The binder covers a patch of a DksA C4-type domain-containing protein that runs from a helix rich in leucine and alanine, across a loop bearing tyrosine and aspartates, to a more polar helix. The binder is a nanobody, numbered sequentially along its chain rather than by an antibody scheme. All structures and binding effects here are computed, not measured, and may be mistaken.

Target sequence, possibly a single domain: MMSELEQLKEDICMKSFGRSRNLALAAGQCVKCGTYDLDFRDEPSQREYKLTVWCQSCQDDFFGLGSDGEIAWEEDED

Starting nanobody: QVQLVESGGGSVQPGESLRLSCQASGRISSINLVAWYRQAPGKQRELVARINKGGKPLYGDSAWGRFTISRDNTRNTVYLQMTSLNVEDTAVYYCNGTIVVPGITDSVEEYWGRGTQVTVSS

Predicted complex (target, then binder):
Amino acid sequence: MMSELEQLKEDICMKSFGRSRNLALAAGQCVKCGTYDLDFRDEPSQREYKLTVWCQSCQDDFFGLGSDGEIAWEEDED
Amino acid sequence: QVQLVESGGGSVQPGESLRLSCQASGRISSINLVAWYRQAPGKQRELVARINKGGKPLYGDSAWGRFTISRDNTRNTVYLQMTSLNVEDTAVYYCNGTIVVPGITDSVEEYWGRGTQVTVSS
Repeated sequence: MMSELEQLKEDICMKSFGRSRNLALAAGQCVKCGTYDLDFRDEPSQREYKLTVWCQSCQDDFFGLGSDGEIAWEEDED
Repeated sequence: QVQLVESGGGSVQPGESLRLSCQASGRISSINLVAWYRQAPGKQRELVARINKGGKPLYGDSAWGRFTISRDNTRNTVYLQMTSLNVEDTAVYYCNGTIVVPGITDSVEEYWGRGTQVTVSS
């Protein structure tokens, strides 16, 4: 039996991304973009996947990080 | 309907290495996740490592940096290479497979091997 919190996470993922969170975990994929390419740069990112079910790229996009894991600076407008 | 058979367990001394094998009765590349779990007496079963369809690993805390999971589709086998073993690694190691079965409502099937004993003692 899924808890109320876990059901909410499932509902949000279905509405936001069109993909079941629970099935994405069972398939070993990103719930947001659907990739199986789950390379994580470090152990905290691997733990974040257990919570959000997002690949490294989707985590980086959400946290405003570049591919090296550092804050992505916007270029100055001319 | 998937059978998983572990092998490669045994007794070793601290600091030594072992390679465990998990062979599947069906095509191992068709299994969504293949994982190694372990359970020591009186402890909860814990994830050691898993590998997905894309060949990408995920490691438990106890395995990070010491163990490597890999898949060989031509041999229909998933391996767990364990290095720098210590007495806390003594456990029964289980192979686990997870398949997402498509249907009107998708479902998840889970399969377990019988386990292989790993003993690390001086």

Each variant edits the parent, the best binder so far, and is compared with it.

## Variant 1

The edits are L33→R + L58→F + T98→A. Binder L33 in CDR1 lies against target A26, A27 and G28, L58 in CDR2 against target Q46, Y49 and K50, and T98 in CDR3 against target A26. Together they likely make the nanobody a far looser binder than the parent. No reliable pose emerges, and no single edit can be blamed.

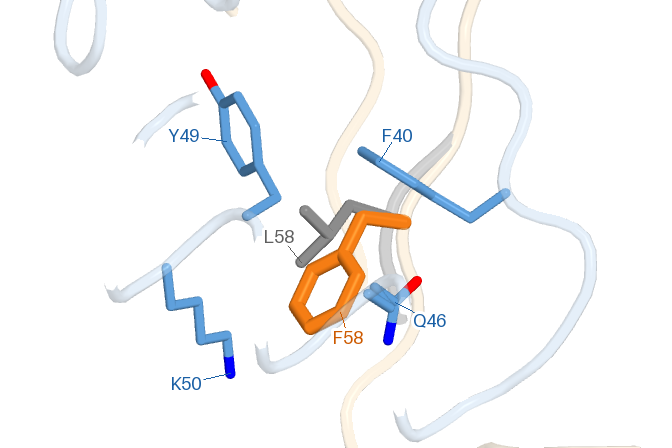
L58→F is laid onto the parent's pose near target F40, Q46, Y49 and K50, with the old side chain gray, the new one orange and target residues blue. Only one of the repeated predictions is pictured each time, with dashes for its possible hydrogen bonds; the text goes by what most predictions agree on, which may be fewer bonds.

## Variant 2

T105→Y changes a CDR3 residue with no steady target contact. The variant is likely on par with the parent, which is retained. The tyrosine finds no lasting partner either, so its extra surface apparently goes unused.

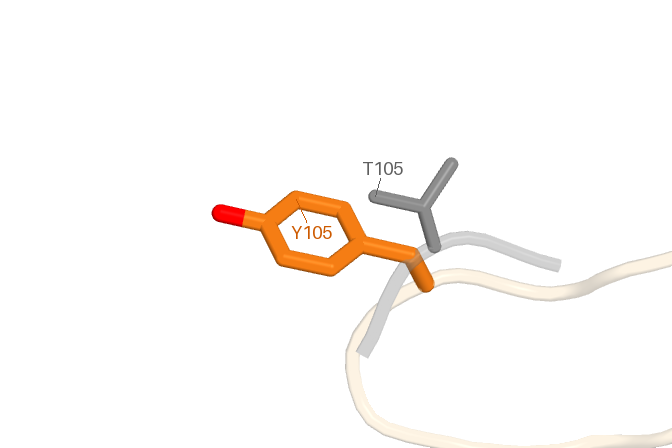
T105→Y is shown with no target residue close enough to draw.

## Variant 3

Y59→K replaces a CDR2 tyrosine whose backbone hydrogen-bonds to target Q46. The edit is predicted to weaken binding greatly, and the binder's placement becomes uncertain. Lysine has the same backbone groups, so the loss presumably comes from trading a ring for a flexible, charged chain.

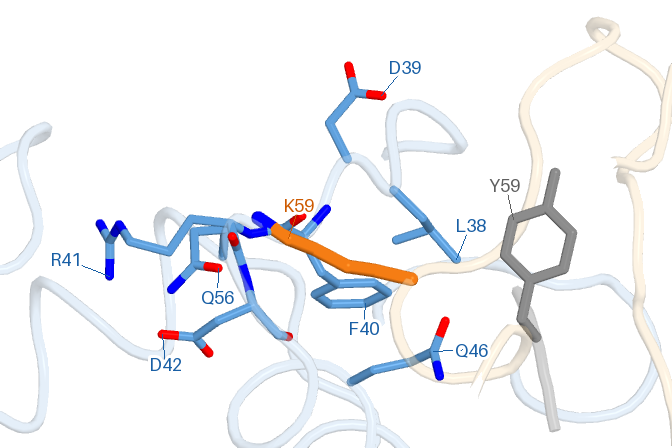
Y59→K is laid onto the parent's pose among target residues including F40, R41, D42 and Q46.

## Variant 4

Consider P57→V, at a CDR2 proline that only grazes target L38 and Q46. It tends to worsen predicted binding sharply, leaving no dependable pose. Such light contacts do not explain the loss, but proline restricts the backbone and may hold its neighbours, binder K56 and L58, in position.

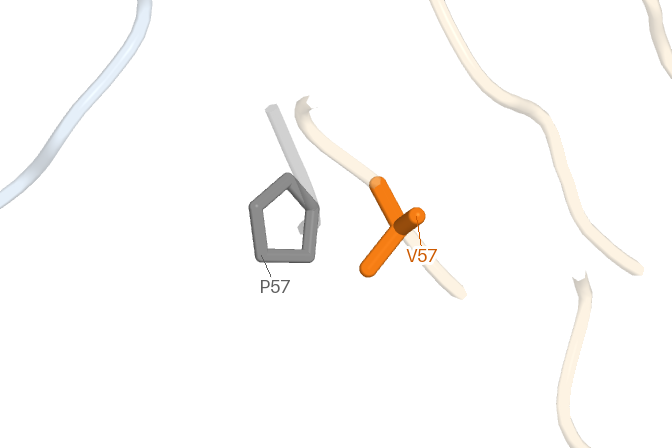
P57→V is shown without target residues, none being near enough to draw.

## Variant 5

V100→Y alters a CDR3 valine resting on target A26 and A27. From what the model says, it likely diminishes binding severely. The complex cannot be placed with confidence, perhaps because tyrosine is too large for a spot so close to the helix.

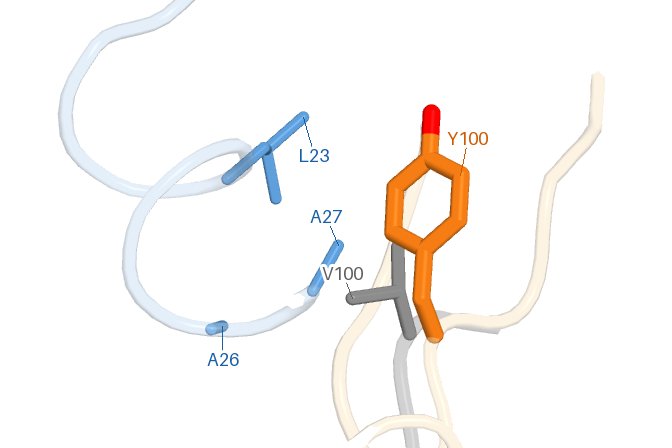
V100→Y is shown beside target L23, A26 and A27.

## Variant 6

G54→V adds a side chain where CDR2 only brushes target Y36. This likely makes the nanobody a tighter binder, and the variant becomes the parent. The valine packs against that tyrosine, probably supplying nonpolar contact that glycine cannot.

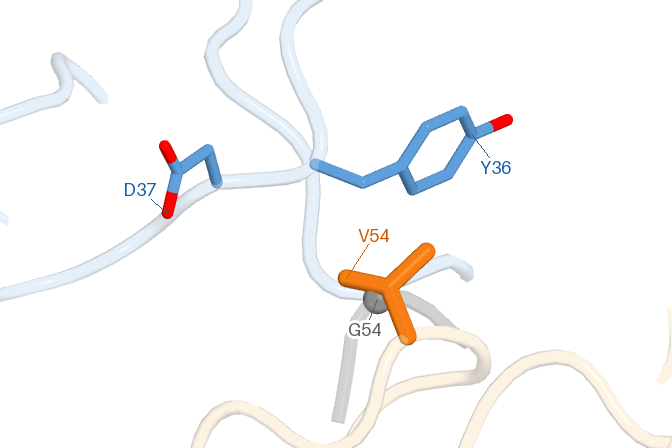
G54→V is shown beside target Y36 and D37.

## Variant 7

Y59→F removes the hydroxyl from a binder residue whose backbone now hydrogen-bonds to target Q46 and K50. The result is likely about as good a binder as the parent, and the edit is not kept. The backbone bonds persist, and the hydroxyl appears dispensable when the ring remains.

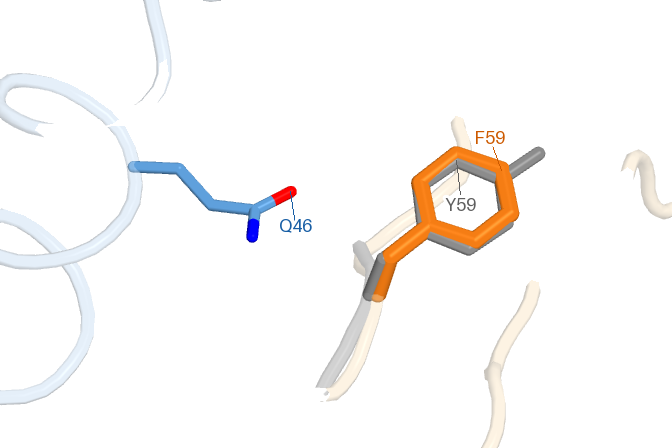
Y59→F is shown next to target Q46.

## Variant 8

The edits are N32→K + L33→K + N52→F. In the parent, binder N32 touches target A27 and binder L33 touches target A26, while N52 in CDR2 rests on target G28 and hydrogen-bonds to the backbone of G28 and Y36. The combination weakens predicted binding drastically and yields no trustworthy pose. Lysines suit an alanine surface poorly and phenylalanine cannot make asparagine's hydrogen bonds, so several causes are plausible.

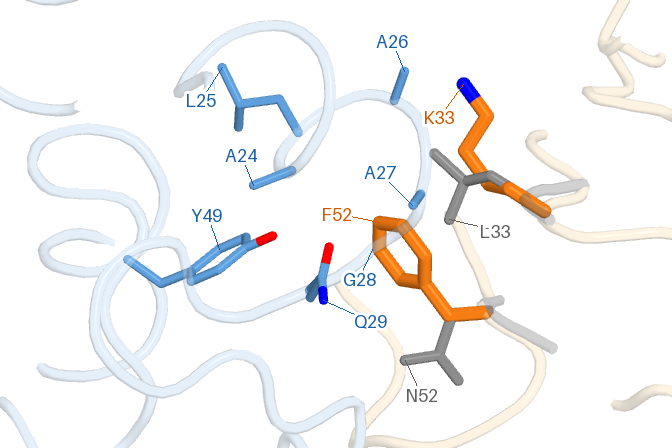
N52→F and L33→K are laid onto the parent's pose near target A24 through Q29 and Y49.

## Variant 9

Consider Y59→P, again at the binder position whose backbone bonds to target Q46 and K50. It tends to worsen binding in the model and is not adopted. Proline packs against target F40, Q46 and Y49, but the hydrogen bonds disappear, and binder L58 loses touch with target Q46 and K50. Binder D61 also leaves the like-charged target E43, evidently without making up the loss. Proline lacks an amide hydrogen and probably reshapes this stretch.

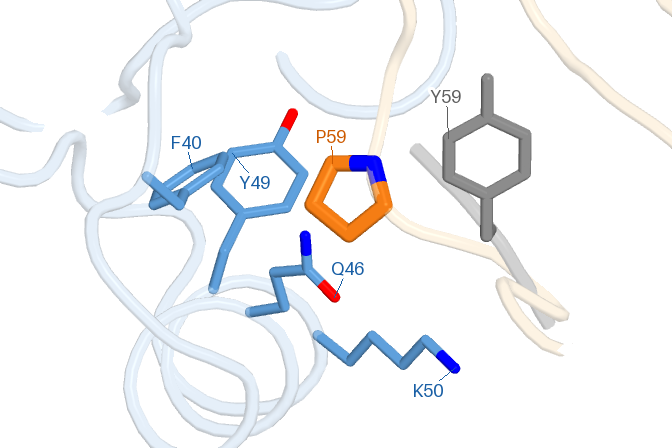
Y59→P is shown with target F40, Q46, Y49 and K50.

## Variant 10

L33→Y replaces the binder leucine lying on target A26. According to the model, it likely diminishes binding by a wide margin, and no convincing pose is found. The space against the end of the helix may be too shallow for a ring.

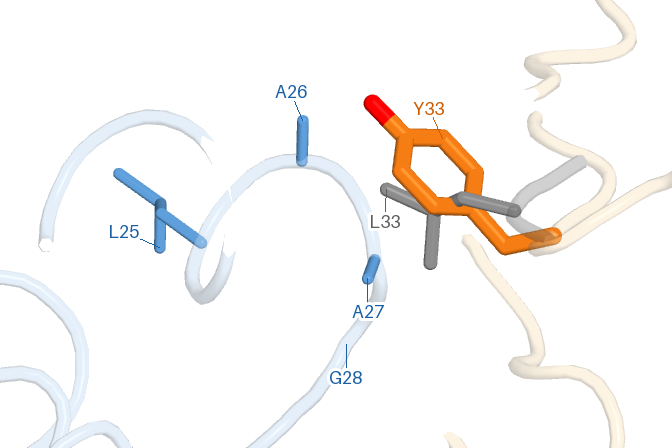
L33→Y is shown near target L25, A26, A27 and G28.

## Variant 11

V100→F changes the binder valine that, in this parent, sits on target A27. It likely makes the nanobody a looser binder, so valine stays. The ring lies on target L23 instead, and binder N32 also loses its contact with target A27. As with tyrosine here, bulk seems to disrupt the close fit.

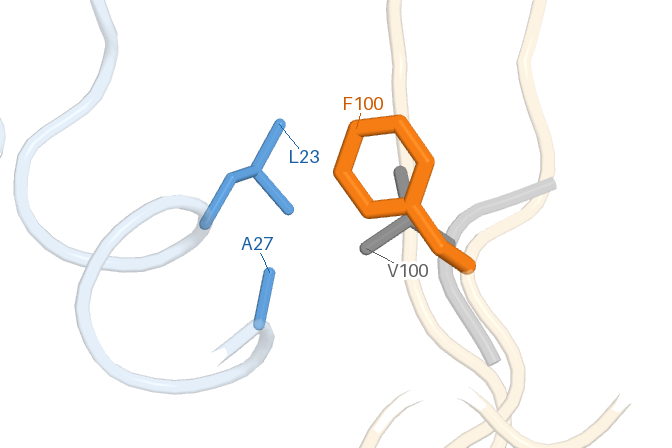
V100→F is shown with target L23 and A27.

## Variant 12

L33→T puts a smaller, polar residue in place of the binder leucine on target A26. The variant is likely a better binder than the parent and takes its place. Threonine hydrogen-bonds to the backbone of target A26 and packs against A27. Carbonyls at a helix end often lack partners, and a short hydroxyl-bearing side chain can plausibly supply one without crowding.

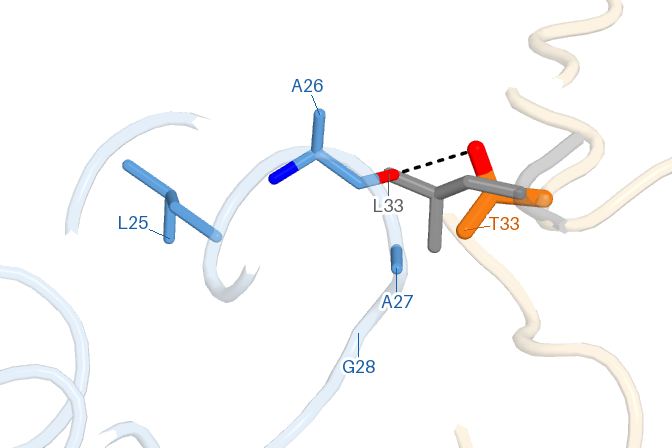
L33→T is shown against target L25, A26, A27 and G28.

## Variant 13

The edits are N32→V + K53→L + K56→V. Binder N32 contacts target A27, and binder K53 lies on target Y36. Binder K56 runs along target D37, L38 and D39, forming salt bridges with the aspartates. The set is expected to weaken binding greatly, and the pose is unresolved. Losing positive charge beside an acidic loop is a likely cause, although K56→V is not tested alone.

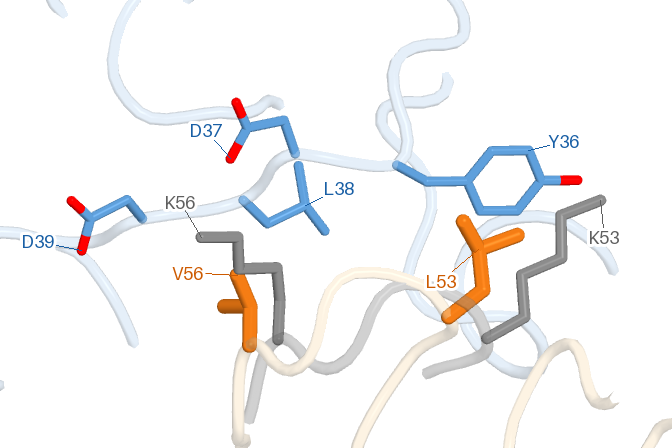
K56→V and K53→L are shown beside target Y36, D37, L38 and D39.

## Variant 14

Consider N32→D + Y59→F + T98→V. Binder N32 rests on target A27, the backbone of binder Y59 bonds to target Q46 and K50, and binder T98 skims target A26. The combination tends to improve predicted binding, and all its edits pass into the new parent. Each new residue keeps its predecessor's contacts, which therefore do not explain the gain. Y59→F alone was neutral in an earlier parent, hinting at the other edits without separating them.

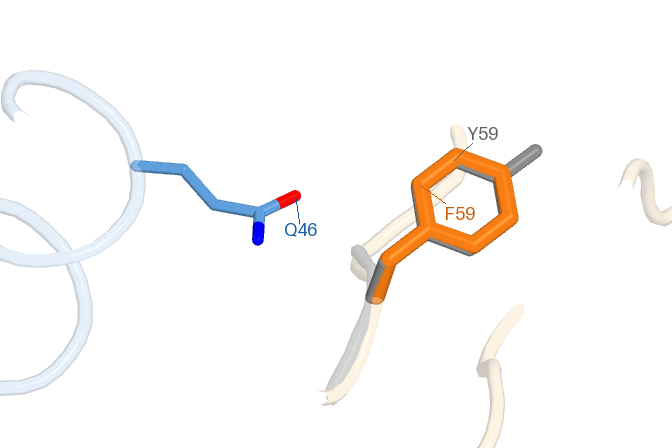
Y59→F is shown beside target Q46.

## Variant 15

The edits are T33→I + D106→N + V108→Y. Binder T33 bonds to the backbone of target A26 and touches A27. In CDR3, D106 lies on target L23, and V108 grazes target L23 and A26. By the model's account, the set likely diminishes binding, and the parent stands. Isoleucine keeps the A27 contact but loses the hydrogen bond, asparagine only brushes target S20 and L23, and tyrosine packs on target L23 and A26. The lost bond may outweigh the added packing, though no edit is isolated.

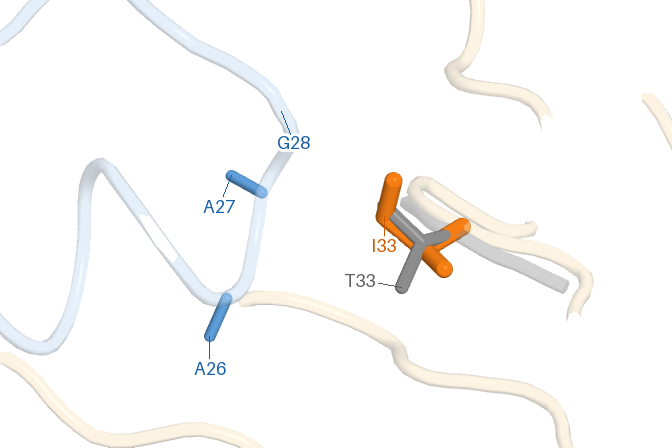
T33→I is shown with target A26, A27 and G28.

## Variant 16

The edits are D32→M + T33→Y + D106→I. Binder D32 and T33 both touch target A27, T33 also bonds to the backbone of target A26, and binder D106 contacts target L23. Together they likely make the nanobody a much looser binder, with no well-defined pose. Tyrosine at binder position 33 is a suspect, given variant 10, but the other edits may contribute.

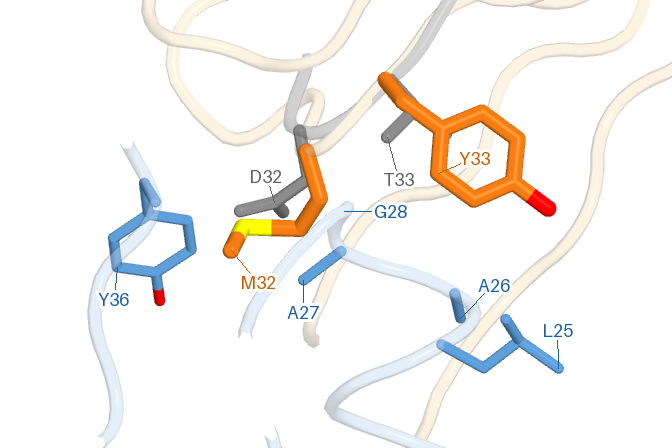
T33→Y and D32→M are shown near target L25 through G28 and Y36.

## Variant 17

N52→H replaces the binder asparagine that sits on target G28 and bonds to the backbone of G28 and Y36. The variant is likely a far poorer binder than the parent, and its placement is unreliable. Histidine can form hydrogen bonds, but its larger ring probably cannot match the amide's geometry, a reading consistent with phenylalanine in variant 8.

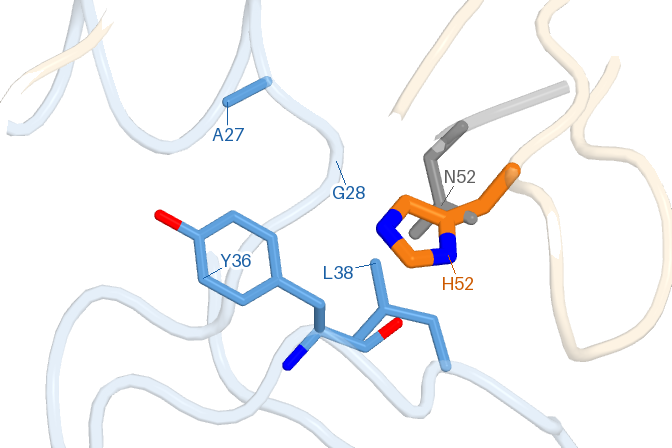
N52→H is shown with target A27, G28, Y36 and L38.

## The resulting design

Variant 14 is the best overall, differing from the start by N32→D + L33→T + G54→V + Y59→F + T98→V. It is predicted to bind far better than the starting nanobody, with moderate confidence in the modelled interface.

Final sequence: QVQLVESGGGSVQPGESLRLSCQASGRISSIDTVAWYRQAPGKQRELVARINKVGKPLFGDSAWGRFTISRDNTRNTVYLQMTSLNVEDTAVYYCNGVIVVPGITDSVEEYWGRGTQVTVSS

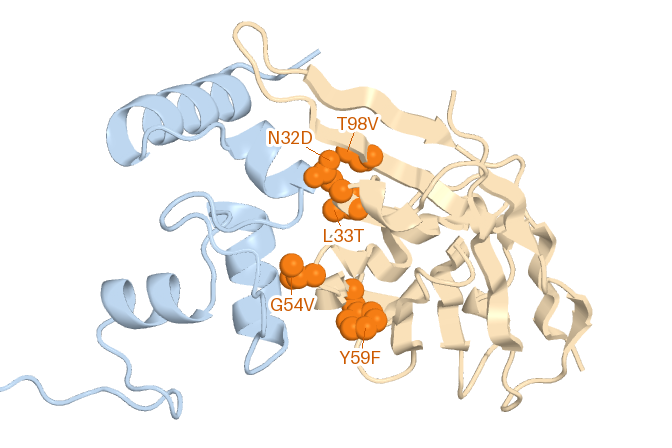
The final complex shows the target in pale blue, the binder in pale orange and the side chains that differ from the start as orange spheres.

## What the target asks of a binder

Around target A26, A27 and G28, the predictions favor compact side chains and hydrogen bonds to the backbone: threonine at binder position 33, asparagine at 52 and valine at 100. Rings fare badly at each of these positions. Binder D32 and V98 are supported only as part of a combination.

At the target loop, the predictions favor valine at binder position 54 against Y36. Binder K53 on that tyrosine and K56 beside target D37 and D39 seem worth retaining, though they are only changed together. So does binder P57, perhaps for its rigidity.

Along the polar helix, binder L58 and framework W64 provide packing, while framework D61 pairs with target K50 despite lying near E43. Binder position 59 does best with tyrosine or phenylalanine, its backbone bonded to target Q46 and K50, and lysine and proline are disfavored there. Overall, the predictions favor small additions that fit and advise against bulk near the alanines or the loss of established hydrogen bonds.